Engineer: The target is a bacterial blue (type 1) copper domain-containing protein.

Target sequence: MRTIMKTLFAICSIALALGLSPVRAHGDDPQAGHDDTFGKPGDPAKVSRTIEVDMTDAMRFTPTKISVRKGETVRFAVTNSGRLKHEMVLGTARELRAHAELMKKFPEMEHEDPNQLSLEGGRKGELIWQFTKSGTFDFACLQPGHFEAGMRGRIAVK

Starting minibinder: MPSEEFERLLENFAELFDIPNNEEVREKIASLDLTPEQLALMFSAAAKQKDSGKFDGEIIPEYTEPLTEEELEKFREFMEILREFRQ

Folding the sequences together gives this model.
């Protein structure tokens, strides 16, 4: 009796965890919104221009305001000029604010999404993004305290 | 005279830590003789302490890794100031 019940519970747990969630096929999930709300990972072969972005320990991006065209694929050539780890995370203001709150609870959480670039101090990298929707979007550093310190910028997509 | 960048960082971080941005707090922090970059380094380390739930606990070494030994001495005083004035 006890062994049968444990087996049944384990089977139910496995089925409940994975087999019943078609959420990726639906496409309306807010958690999937970074591809659906403002763009998607860009094709390096289709880059129309490169924008230089610098990140500093003074909690600043340079430039803080960027304008792009709808449909444009942009290479952000990013330098971290500081000693601290910094990030350039693309999103809506609401998504970035919510993500910053999550980082307060889990400051050591690592995340590797196509809409972000994380750089240790003194490093360079690139973030290639295609902007598929008009609007005002943001970029920010979500390392603990950096978003709150004002390490944010704006992207206007026209 | 503290730079505009120093004042901006202090204003933003004081709100995060629920610390009054008044003359007494500014004078105590200014006495540490920090550049704007050093102030931001120290607030970043303090934010990691706070977000881990260990703001009043012992300093966690991993959060202070970017600091030099001289900066770490200043950081200990900096944390005492933050703990003294938080609301």
């Amino acid at each position: 009796m006890r062994t049968i019940m444990k087996t049944l519970f384990a089977i139910c747990s496995i089925a409940l965890a994975l087999g019943l969630s078609p959420v990726r096929a639906h496409g309306d999930d807010p958690q999937a919104g970074h591809d659906d709300t403002f763009g998607k990972p860009g094709d390096p072969a289709k880059v129309s221009r490169t924008i230089e972005v610098d990140m500093t320990d003074a909690m600043r991006f340079t430039p803080t305001k960027i304008s792009v065209r709808k449909g444009e694929t942009v290479r952000f050539a990013v330098t971290n000029s500081g000693r601290l780890k910094h990030e350039m995370v693309l999103g809506t203001a609401r998504e970035l604010r919510a993500h910053a709150e999550l980082m307060k609870k889990f400051p050591e959480m690592e995340h590797e999404d196509p809409n972000q670039l994380s750089l240790e101090g003194g490093r360079k990298g690139e973030l290639i993004w295609q902007f598929t929707k008009s609007g005002t979007f943001d970029f920010a550093c979500l390392q603990p305290g950096h978003f709150e310190a004002g390490m944010r910028g704006r992207i206007a997509v026209k | 005279m503290p730079s505009e960048e120093f004042e901006r960082l202090l204003e933003n971080f004081a709100e995060l830590f629920d610390i009054p941005n008044n003359e007494e707090v500014r004078e105590k922090i200014a006495s540490l003789d920090l550049t704007p970059e050093q102030l931001a380094l120290m607030f970043s380390a303090a934010a990691k302490q706070k977000d881990s739930g260990k703001f009043d606990g012992e300093i966690i070494p991993e959060y202070t890794e970017p600091l030099t030994e001289e900066e770490l001495e200043k950081f200990r005083e900096f944390m005492e100031i933050l703990r003294e004035f938080r609301q």

Analyst: All structures here, and all verdicts on how a mutation affects binding, are computed rather than measured.

Engineer: The first round makes Leu41Ile in the binder's third helix. What happens?

Analyst: It is predicted to improve binding, and becomes the baseline. Leucine rests against the target's Arg83 and Leu84, while isoleucine keeps both and adds Asp57. The two side chains are the same size, so branching nearer the backbone probably fits these target loops better.

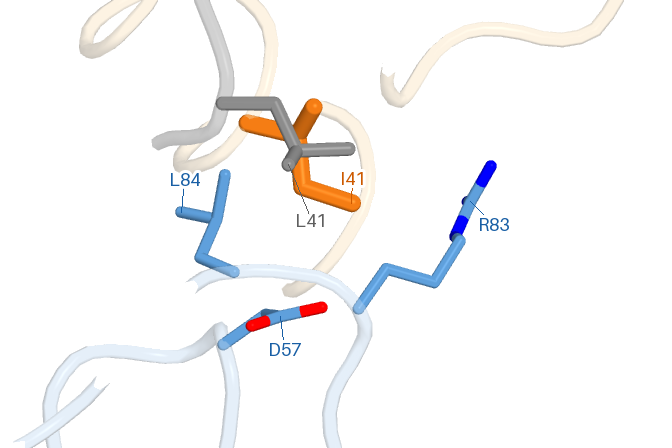
Leu41Ile, with the old side chain in gray, the new in orange, and target Asp57, Arg83 and Leu84 in blue. Dashes in these pictures mark polar contacts in a single prediction; the text follows the consensus of the predictions, so the two can differ.

Engineer: What about Ala40Gly, next door?

Analyst: Computed binding goes up, and the mutation is kept. Alanine sits against target Met59, whereas glycine only grazes Asp57, Met59 and Leu84. The contacts alone don't explain the gain, though removing the methyl group may let the helix settle more comfortably against the target.

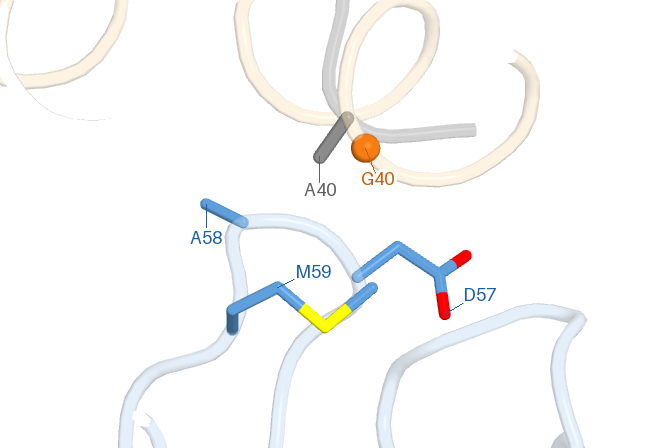
Ala40Gly beside target Asp57, Ala58 and Met59.

Engineer: And Gly40Lys at the same position?

Analyst: That is a large predicted loss, so glycine stays. Where glycine hardly touched, lysine meets target Met59 and Ala149 and hydrogen-bonds to the Ala58 backbone, but brings its positive charge near Arg60. The binder's first helix gains contacts with target Glu148 and Ala149, yet its Arg8 loses a hydrogen bond to Ala58, and its Leu9 leaves Ala58 and Met59. The long side chain seems to disturb how the binder sits.

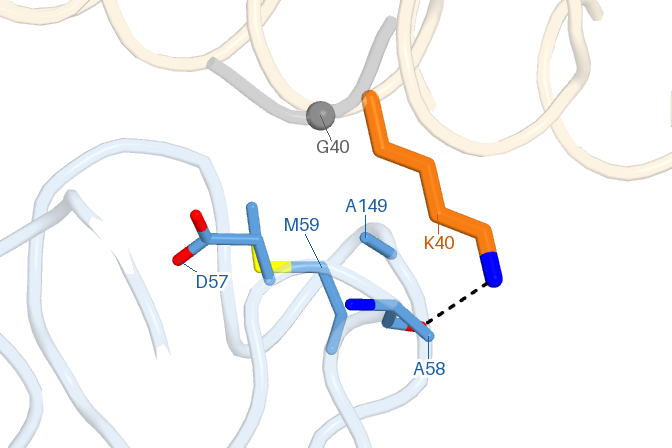
Gly40Lys with target Asp57, Ala58, Met59 and Ala149.

Engineer: How does Asp51Met fare, further along the third helix?

Analyst: It is predicted to strengthen binding and joins the baseline. Aspartate scarcely reaches target Pro144, while methionine lies against Lys104, Pro107 and Pro144. Proline rings and the hydrocarbon stem of lysine plausibly suit a longer, nonpolar partner. The gain comes even though binder Leu16 loses target Glu148 and binder Pro66 loses target Leu84.

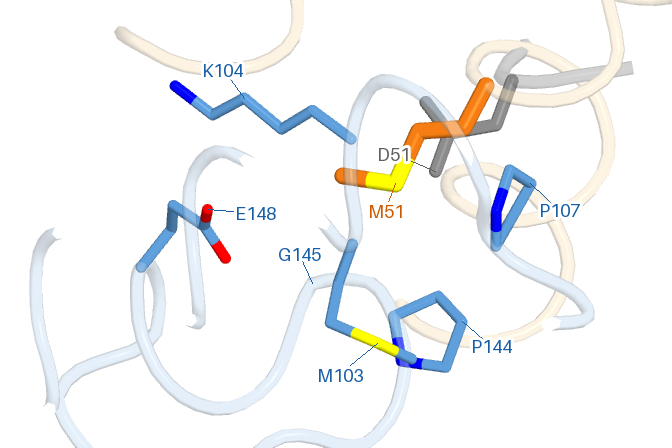
Asp51Met among target Met103, Lys104, Pro107, Pro144, Gly145 and Glu148.

Engineer: What does Glu5Asp do in the first helix?

Analyst: Computed binding holds about level, so the baseline keeps glutamate, which only skims target Ala58 and Arg60. Aspartate touches Ala58 and forms a salt bridge with Arg60. Binder Arg8 also gains a hydrogen bond to the target's Met59 backbone, while binder Lys48 loses target Pro144. A salt bridge may bring little when water competes for both charges.

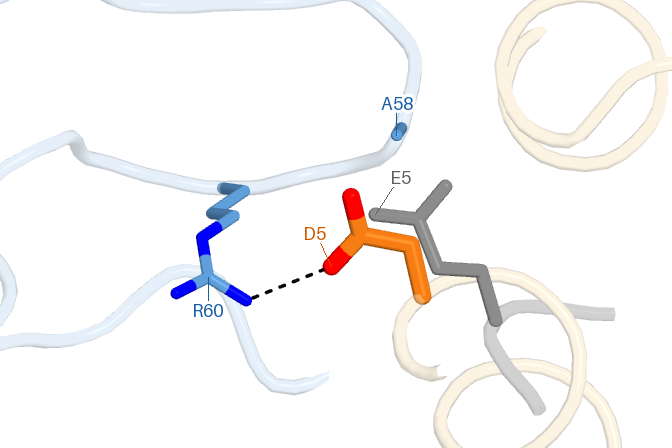
Glu5Asp near target Ala58 and Arg60.

Engineer: Suppose Glu5Asp comes together with Pro36Asp, in the third helix.

Analyst: The pair is predicted to be harmless, with no real benefit, and neither is kept. Binder Asp5 again pairs with target Arg60, while position 36 stays at the fringe of target Asp57 and Ala58 as either residue. Elsewhere, binder Arg8 and Leu16 gain contacts as Glu37 and Met51 lose some.

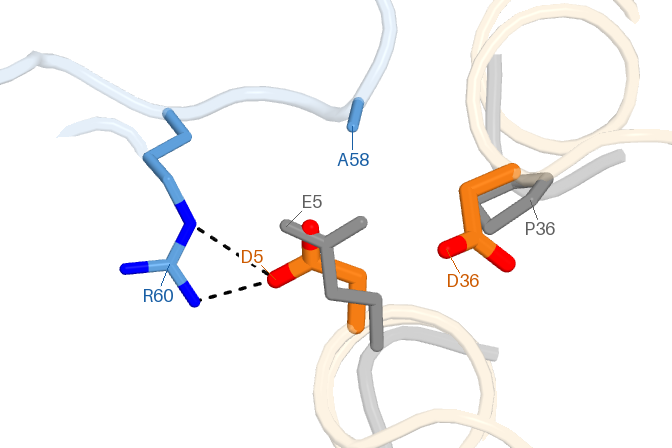
The Glu5Asp and Pro36Asp round, with target Ala58 and Arg60.

Engineer: What comes of Leu9Tyr in the first helix with Ser44Tyr in the third?

Analyst: Together they are predicted to impair binding severely, and both are dropped. Tyr9 retains leucine's contacts with target Ala58 and Met59 and adds a hydrogen bond to the Ala58 backbone. Tyr44 exchanges serine's hydrogen bond to target His146 for packing against Leu84 and His146, and binder Met51 loses target Pro107. Crowding or the lost bond at position 44 could be responsible, but this round can't separate the mutations.

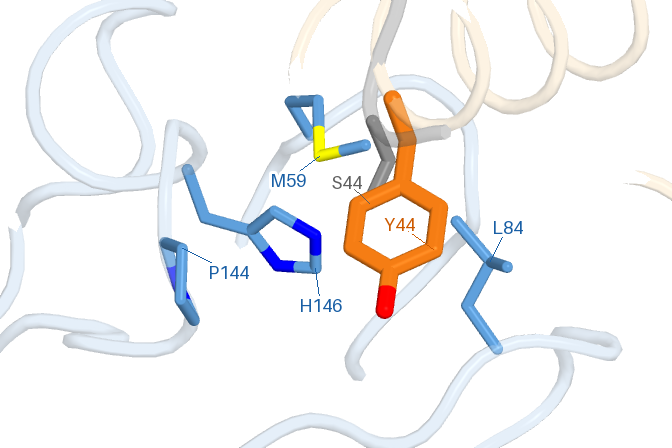
Ser44Tyr with target Met59, Leu84, Pro144 and His146.

Engineer: And Phe13Leu in the first helix with Met51Tyr in the third?

Analyst: A predicted gain, and both enter the baseline. Phe13 touched target Gly145 and Ala149, whereas Leu13 has no lasting contact. Tyr51 keeps methionine's contacts with target Lys104, Pro107 and Pro144, adds Gly145, and hydrogen-bonds to Glu148. Binder Leu16, Phe43 and Pro66 also pick up packing against target Glu148, Ala149 and Arg83, respectively. A ring with a polar tip looks well suited to position 51, though neither mutation can take the credit alone.

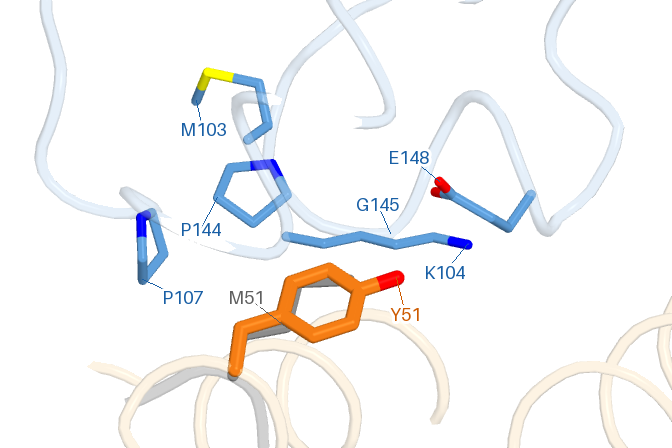
Met51Tyr among target Met103, Lys104, Pro107, Pro144, Gly145 and Glu148.

Engineer: How about Arg8Ile, in the first helix, combined with Ile41Arg?

Analyst: Predicted binding is about the same, and the baseline stands. Ile8 gives up arginine's hydrogen bonds to the backbone of target Ala58, Met59 and Ala149, but also removes a positive charge near Arg60. Arg41 keeps isoleucine's contacts with target Asp57, Arg83 and Leu84, adding a salt bridge to Asp57 while approaching the like-charged Arg83. Gains and costs may cancel.

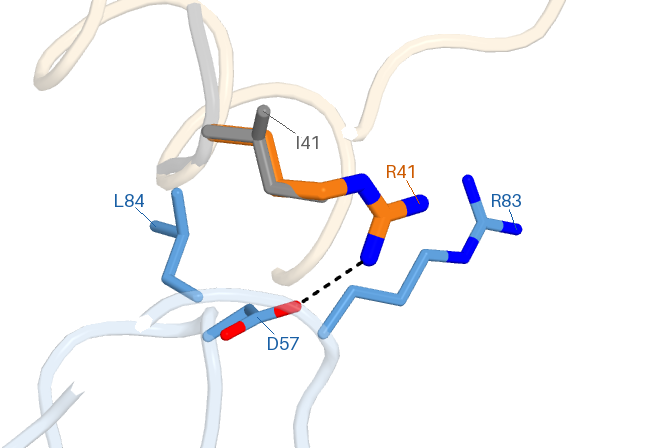
Ile41Arg beside target Asp57, Arg83 and Leu84.

Engineer: What is the effect of Ser52Tyr in the third helix?

Analyst: It is predicted to be neutral and isn't adopted. Serine only brushes target Pro107, while tyrosine lies against Lys104, Pro107 and Pro144 and hydrogen-bonds to the Met103 backbone. However, binder Tyr51 loses target Pro107 and Gly145, so the neighbouring rings appear to compete for one surface.

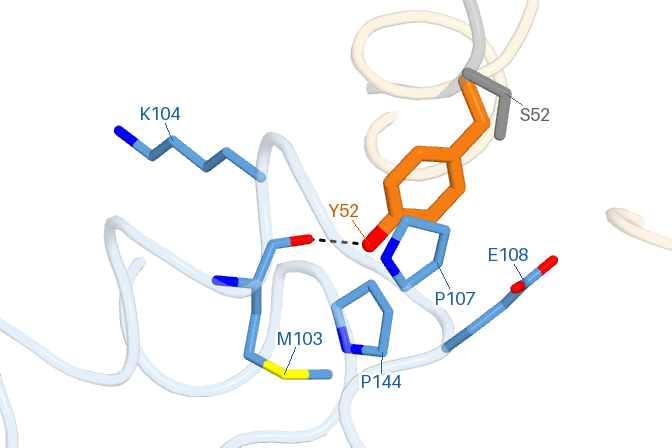
Ser52Tyr with target Met103, Lys104, Pro107, Glu108 and Pro144.

Engineer: What about Arg8Leu together with Pro66Tyr, in a binder loop?

Analyst: Computed binding hardly moves, so neither is carried forward. Leu8 loses arginine's hydrogen bonds and merely grazes target Arg60. Tyr66 does what proline did, resting against target Arg83 and Leu84 and bonding to Arg83 through its own backbone. Such a bond needn't depend on the side chain, which may explain the tolerance.

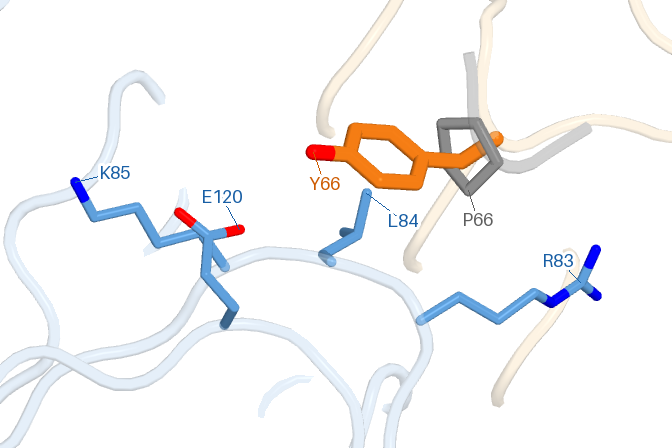
Pro66Tyr near target Arg83, Leu84, Lys85 and Glu120.

Engineer: And Arg8Phe on its own?

Analyst: It is predicted to be harmless, but no better, and arginine stays. The hydrogen bonds to target Ala58, Met59 and Ala149 give way to packing against Gly150. Arginine's bonds therefore seem to bring little net benefit, perhaps because repulsion from target Arg60 offsets them.

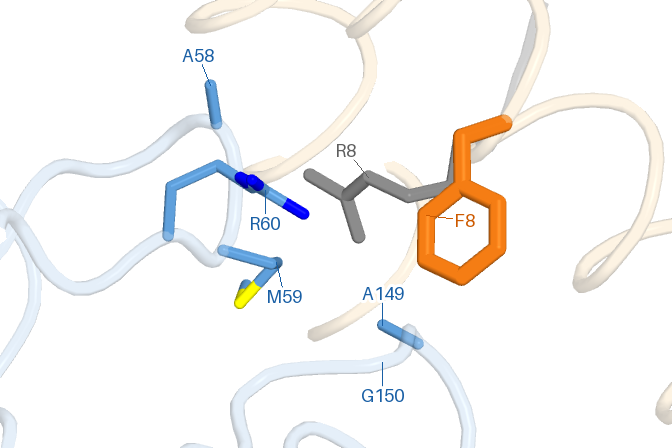
Arg8Phe with target Ala58, Met59, Arg60, Ala149 and Gly150.

Engineer: How does Ser44Thr compare with the baseline?

Analyst: The two come out about even in predicted binding, and serine remains. Threonine loses the hydrogen bond to target His146 but still touches it, and adds Met59 and Gly145. Meanwhile binder Ile41 loses target Arg83, and binder Tyr51 loses target Pro107 and Gly145. The hydrogen bond looks dispensable when a small side chain supplies packing instead.

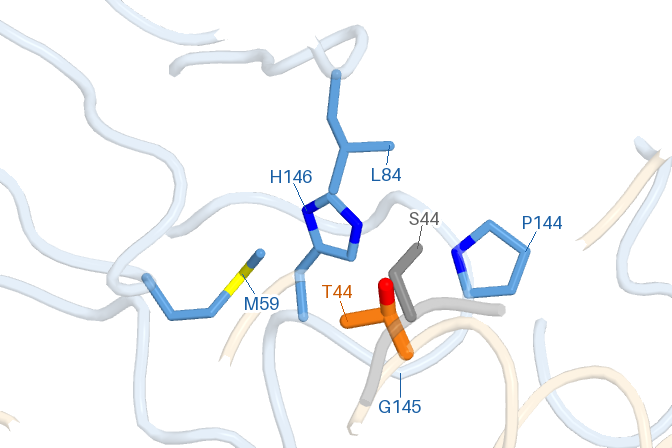
Ser44Thr among target Met59, Leu84, Pro144, Gly145 and His146.

Engineer: What happens with Leu9Ser?

Analyst: No appreciable change is predicted, and the baseline keeps leucine. Serine gives up the packing against target Ala58 and Met59 without finding a stable replacement, and binder Ile41 loses target Arg83. The contacts don't explain why this costs so little.

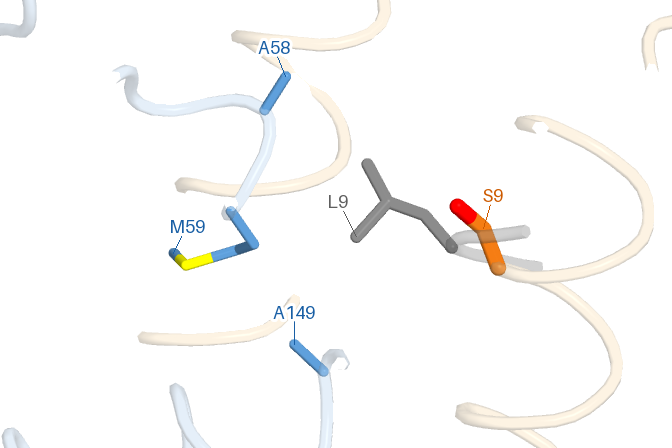
Leu9Ser near target Ala58, Met59 and Ala149.

Engineer: And Ala47Asn, in the third helix?

Analyst: It is predicted to weaken binding, so alanine stays. Alanine lightly touches target Pro144 and Gly145, while asparagine hydrogen-bonds to the Pro144 backbone. But binder Lys48 loses Pro144, and binder Tyr51 loses both its contact with Gly145 and its bond to target Glu148. The larger polar group probably costs its neighbours more than it contributes.

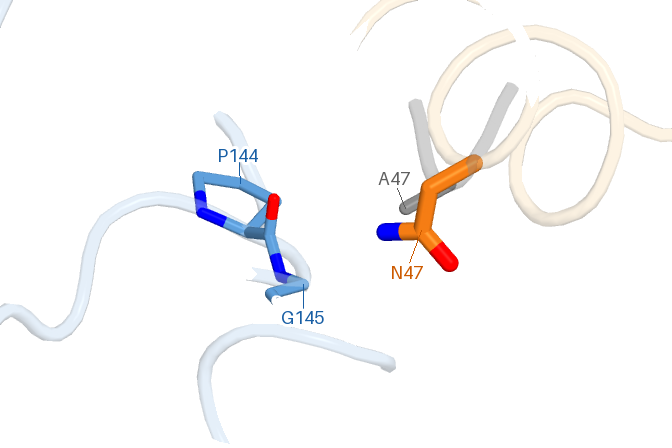
Ala47Asn beside target Pro144 and Gly145.

Engineer: What does Asn12Tyr do in the first helix?

Analyst: Computed binding is essentially unchanged, and the mutation is left out. Asparagine touches target Ala149 and hydrogen-bonds to its backbone. Tyrosine loses the bond but spreads across Glu148, Ala149 and Gly150, apparently a fair exchange.

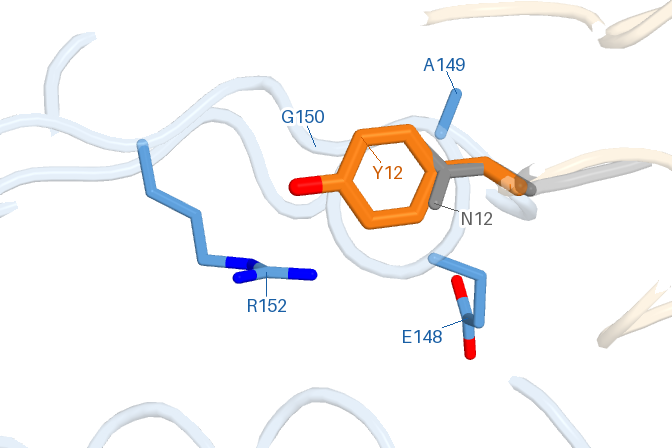
Asn12Tyr with target Glu148, Ala149, Gly150 and Arg152.

Engineer: How does Gly40His fare?

Analyst: Computed binding goes down sharply, and glycine is retained. Histidine presses against target Asp57, Ala58 and Met59, where glycine made little contact. Binder Leu9 loses Ala58 and Met59, as it did with lysine at position 40, and binder Glu5 loses target Arg60. Binder Glu37 gains a salt bridge to target Arg83 but nears the like-charged Asp57. With two unlike side chains doing similar damage, bulk is the likely cause.

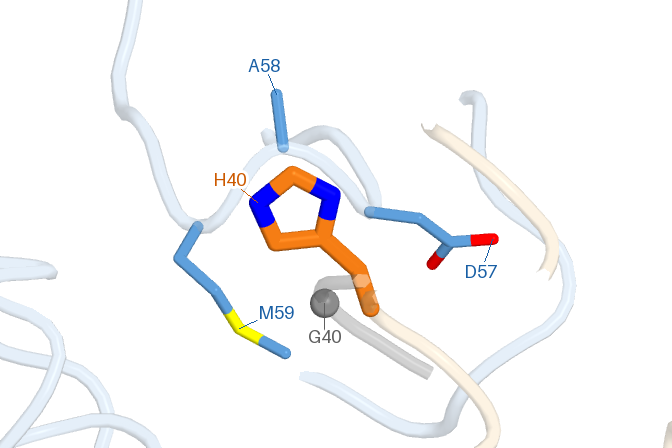
Gly40His beside target Asp57, Ala58 and Met59.

Engineer: And Glu37Val, in the same helix?

Analyst: It is predicted to make little difference and isn't kept. Glutamate lies against target Asp57 and Ala58, while valine only skims those two and Arg83. Losing that packing may be balanced by removing a negative charge near Asp57.

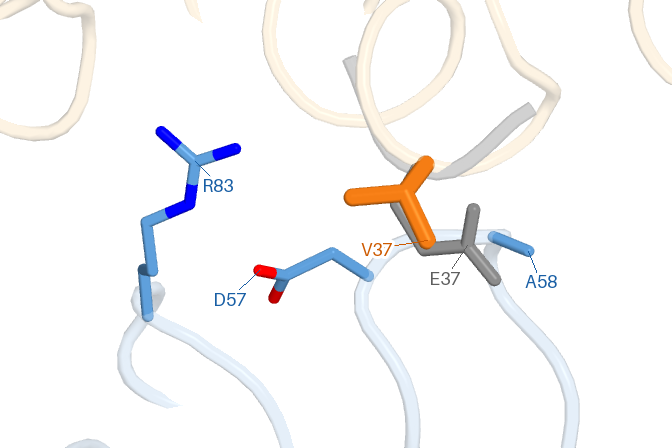
Glu37Val near target Asp57, Ala58 and Arg83.

Engineer: Which design ranks highest overall?

Analyst: The one carrying Phe13Leu, Ala40Gly, Leu41Ile and Asp51Tyr, which is predicted to bind far better than the starting design, with a confidently modelled interface.

Its sequence is: MPSEEFERLLENLAELFDIPNNEEVREKIASLDLTPEQLGIMFSAAAKQKYSGKFDGEIIPEYTEPLTEEELEKFREFMEILREFRQ

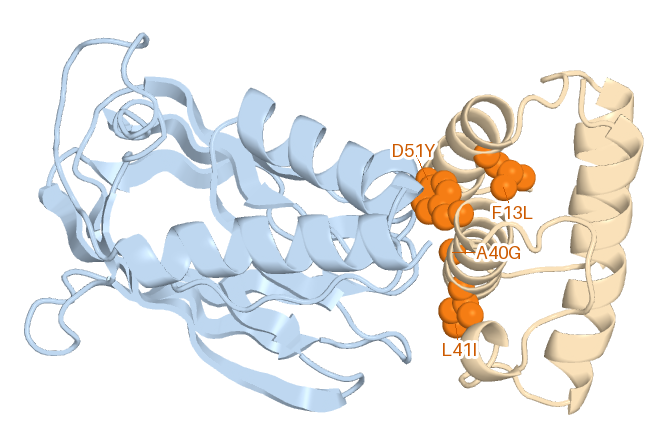
The final complex, with the target in pale blue, the binder in pale orange, and side chains that differ from the start as orange spheres.

Engineer: So what does this target want from a binder?

Analyst: The predictions favor a closely fitting third helix. That means glycine at binder position 40, facing target Met59, and a side chain at 41, such as isoleucine, that spans target Asp57, Arg83 and Leu84. At binder position 51 they favor a large, mostly nonpolar residue against target Lys104, Pro107 and Pro144. Methionine is predicted to help alone, and tyrosine, which also reaches target Glu148, ranks higher when paired with binder Leu13. Small residues suit the positions between: serine or threonine at 44, facing target His146, and alanine at 47.

Binder positions 5, 8, 12, 36, 37, 52 and 66 accept the substitutions tried without a predicted gain, as does position 9 with serine. The predictions argue against bulk at 40, asparagine at 47, and tyrosines at 9 and 44 together. Each of these makes new contacts while costing established ones, so a mutation is best judged by what its neighbours keep as well as by what it adds.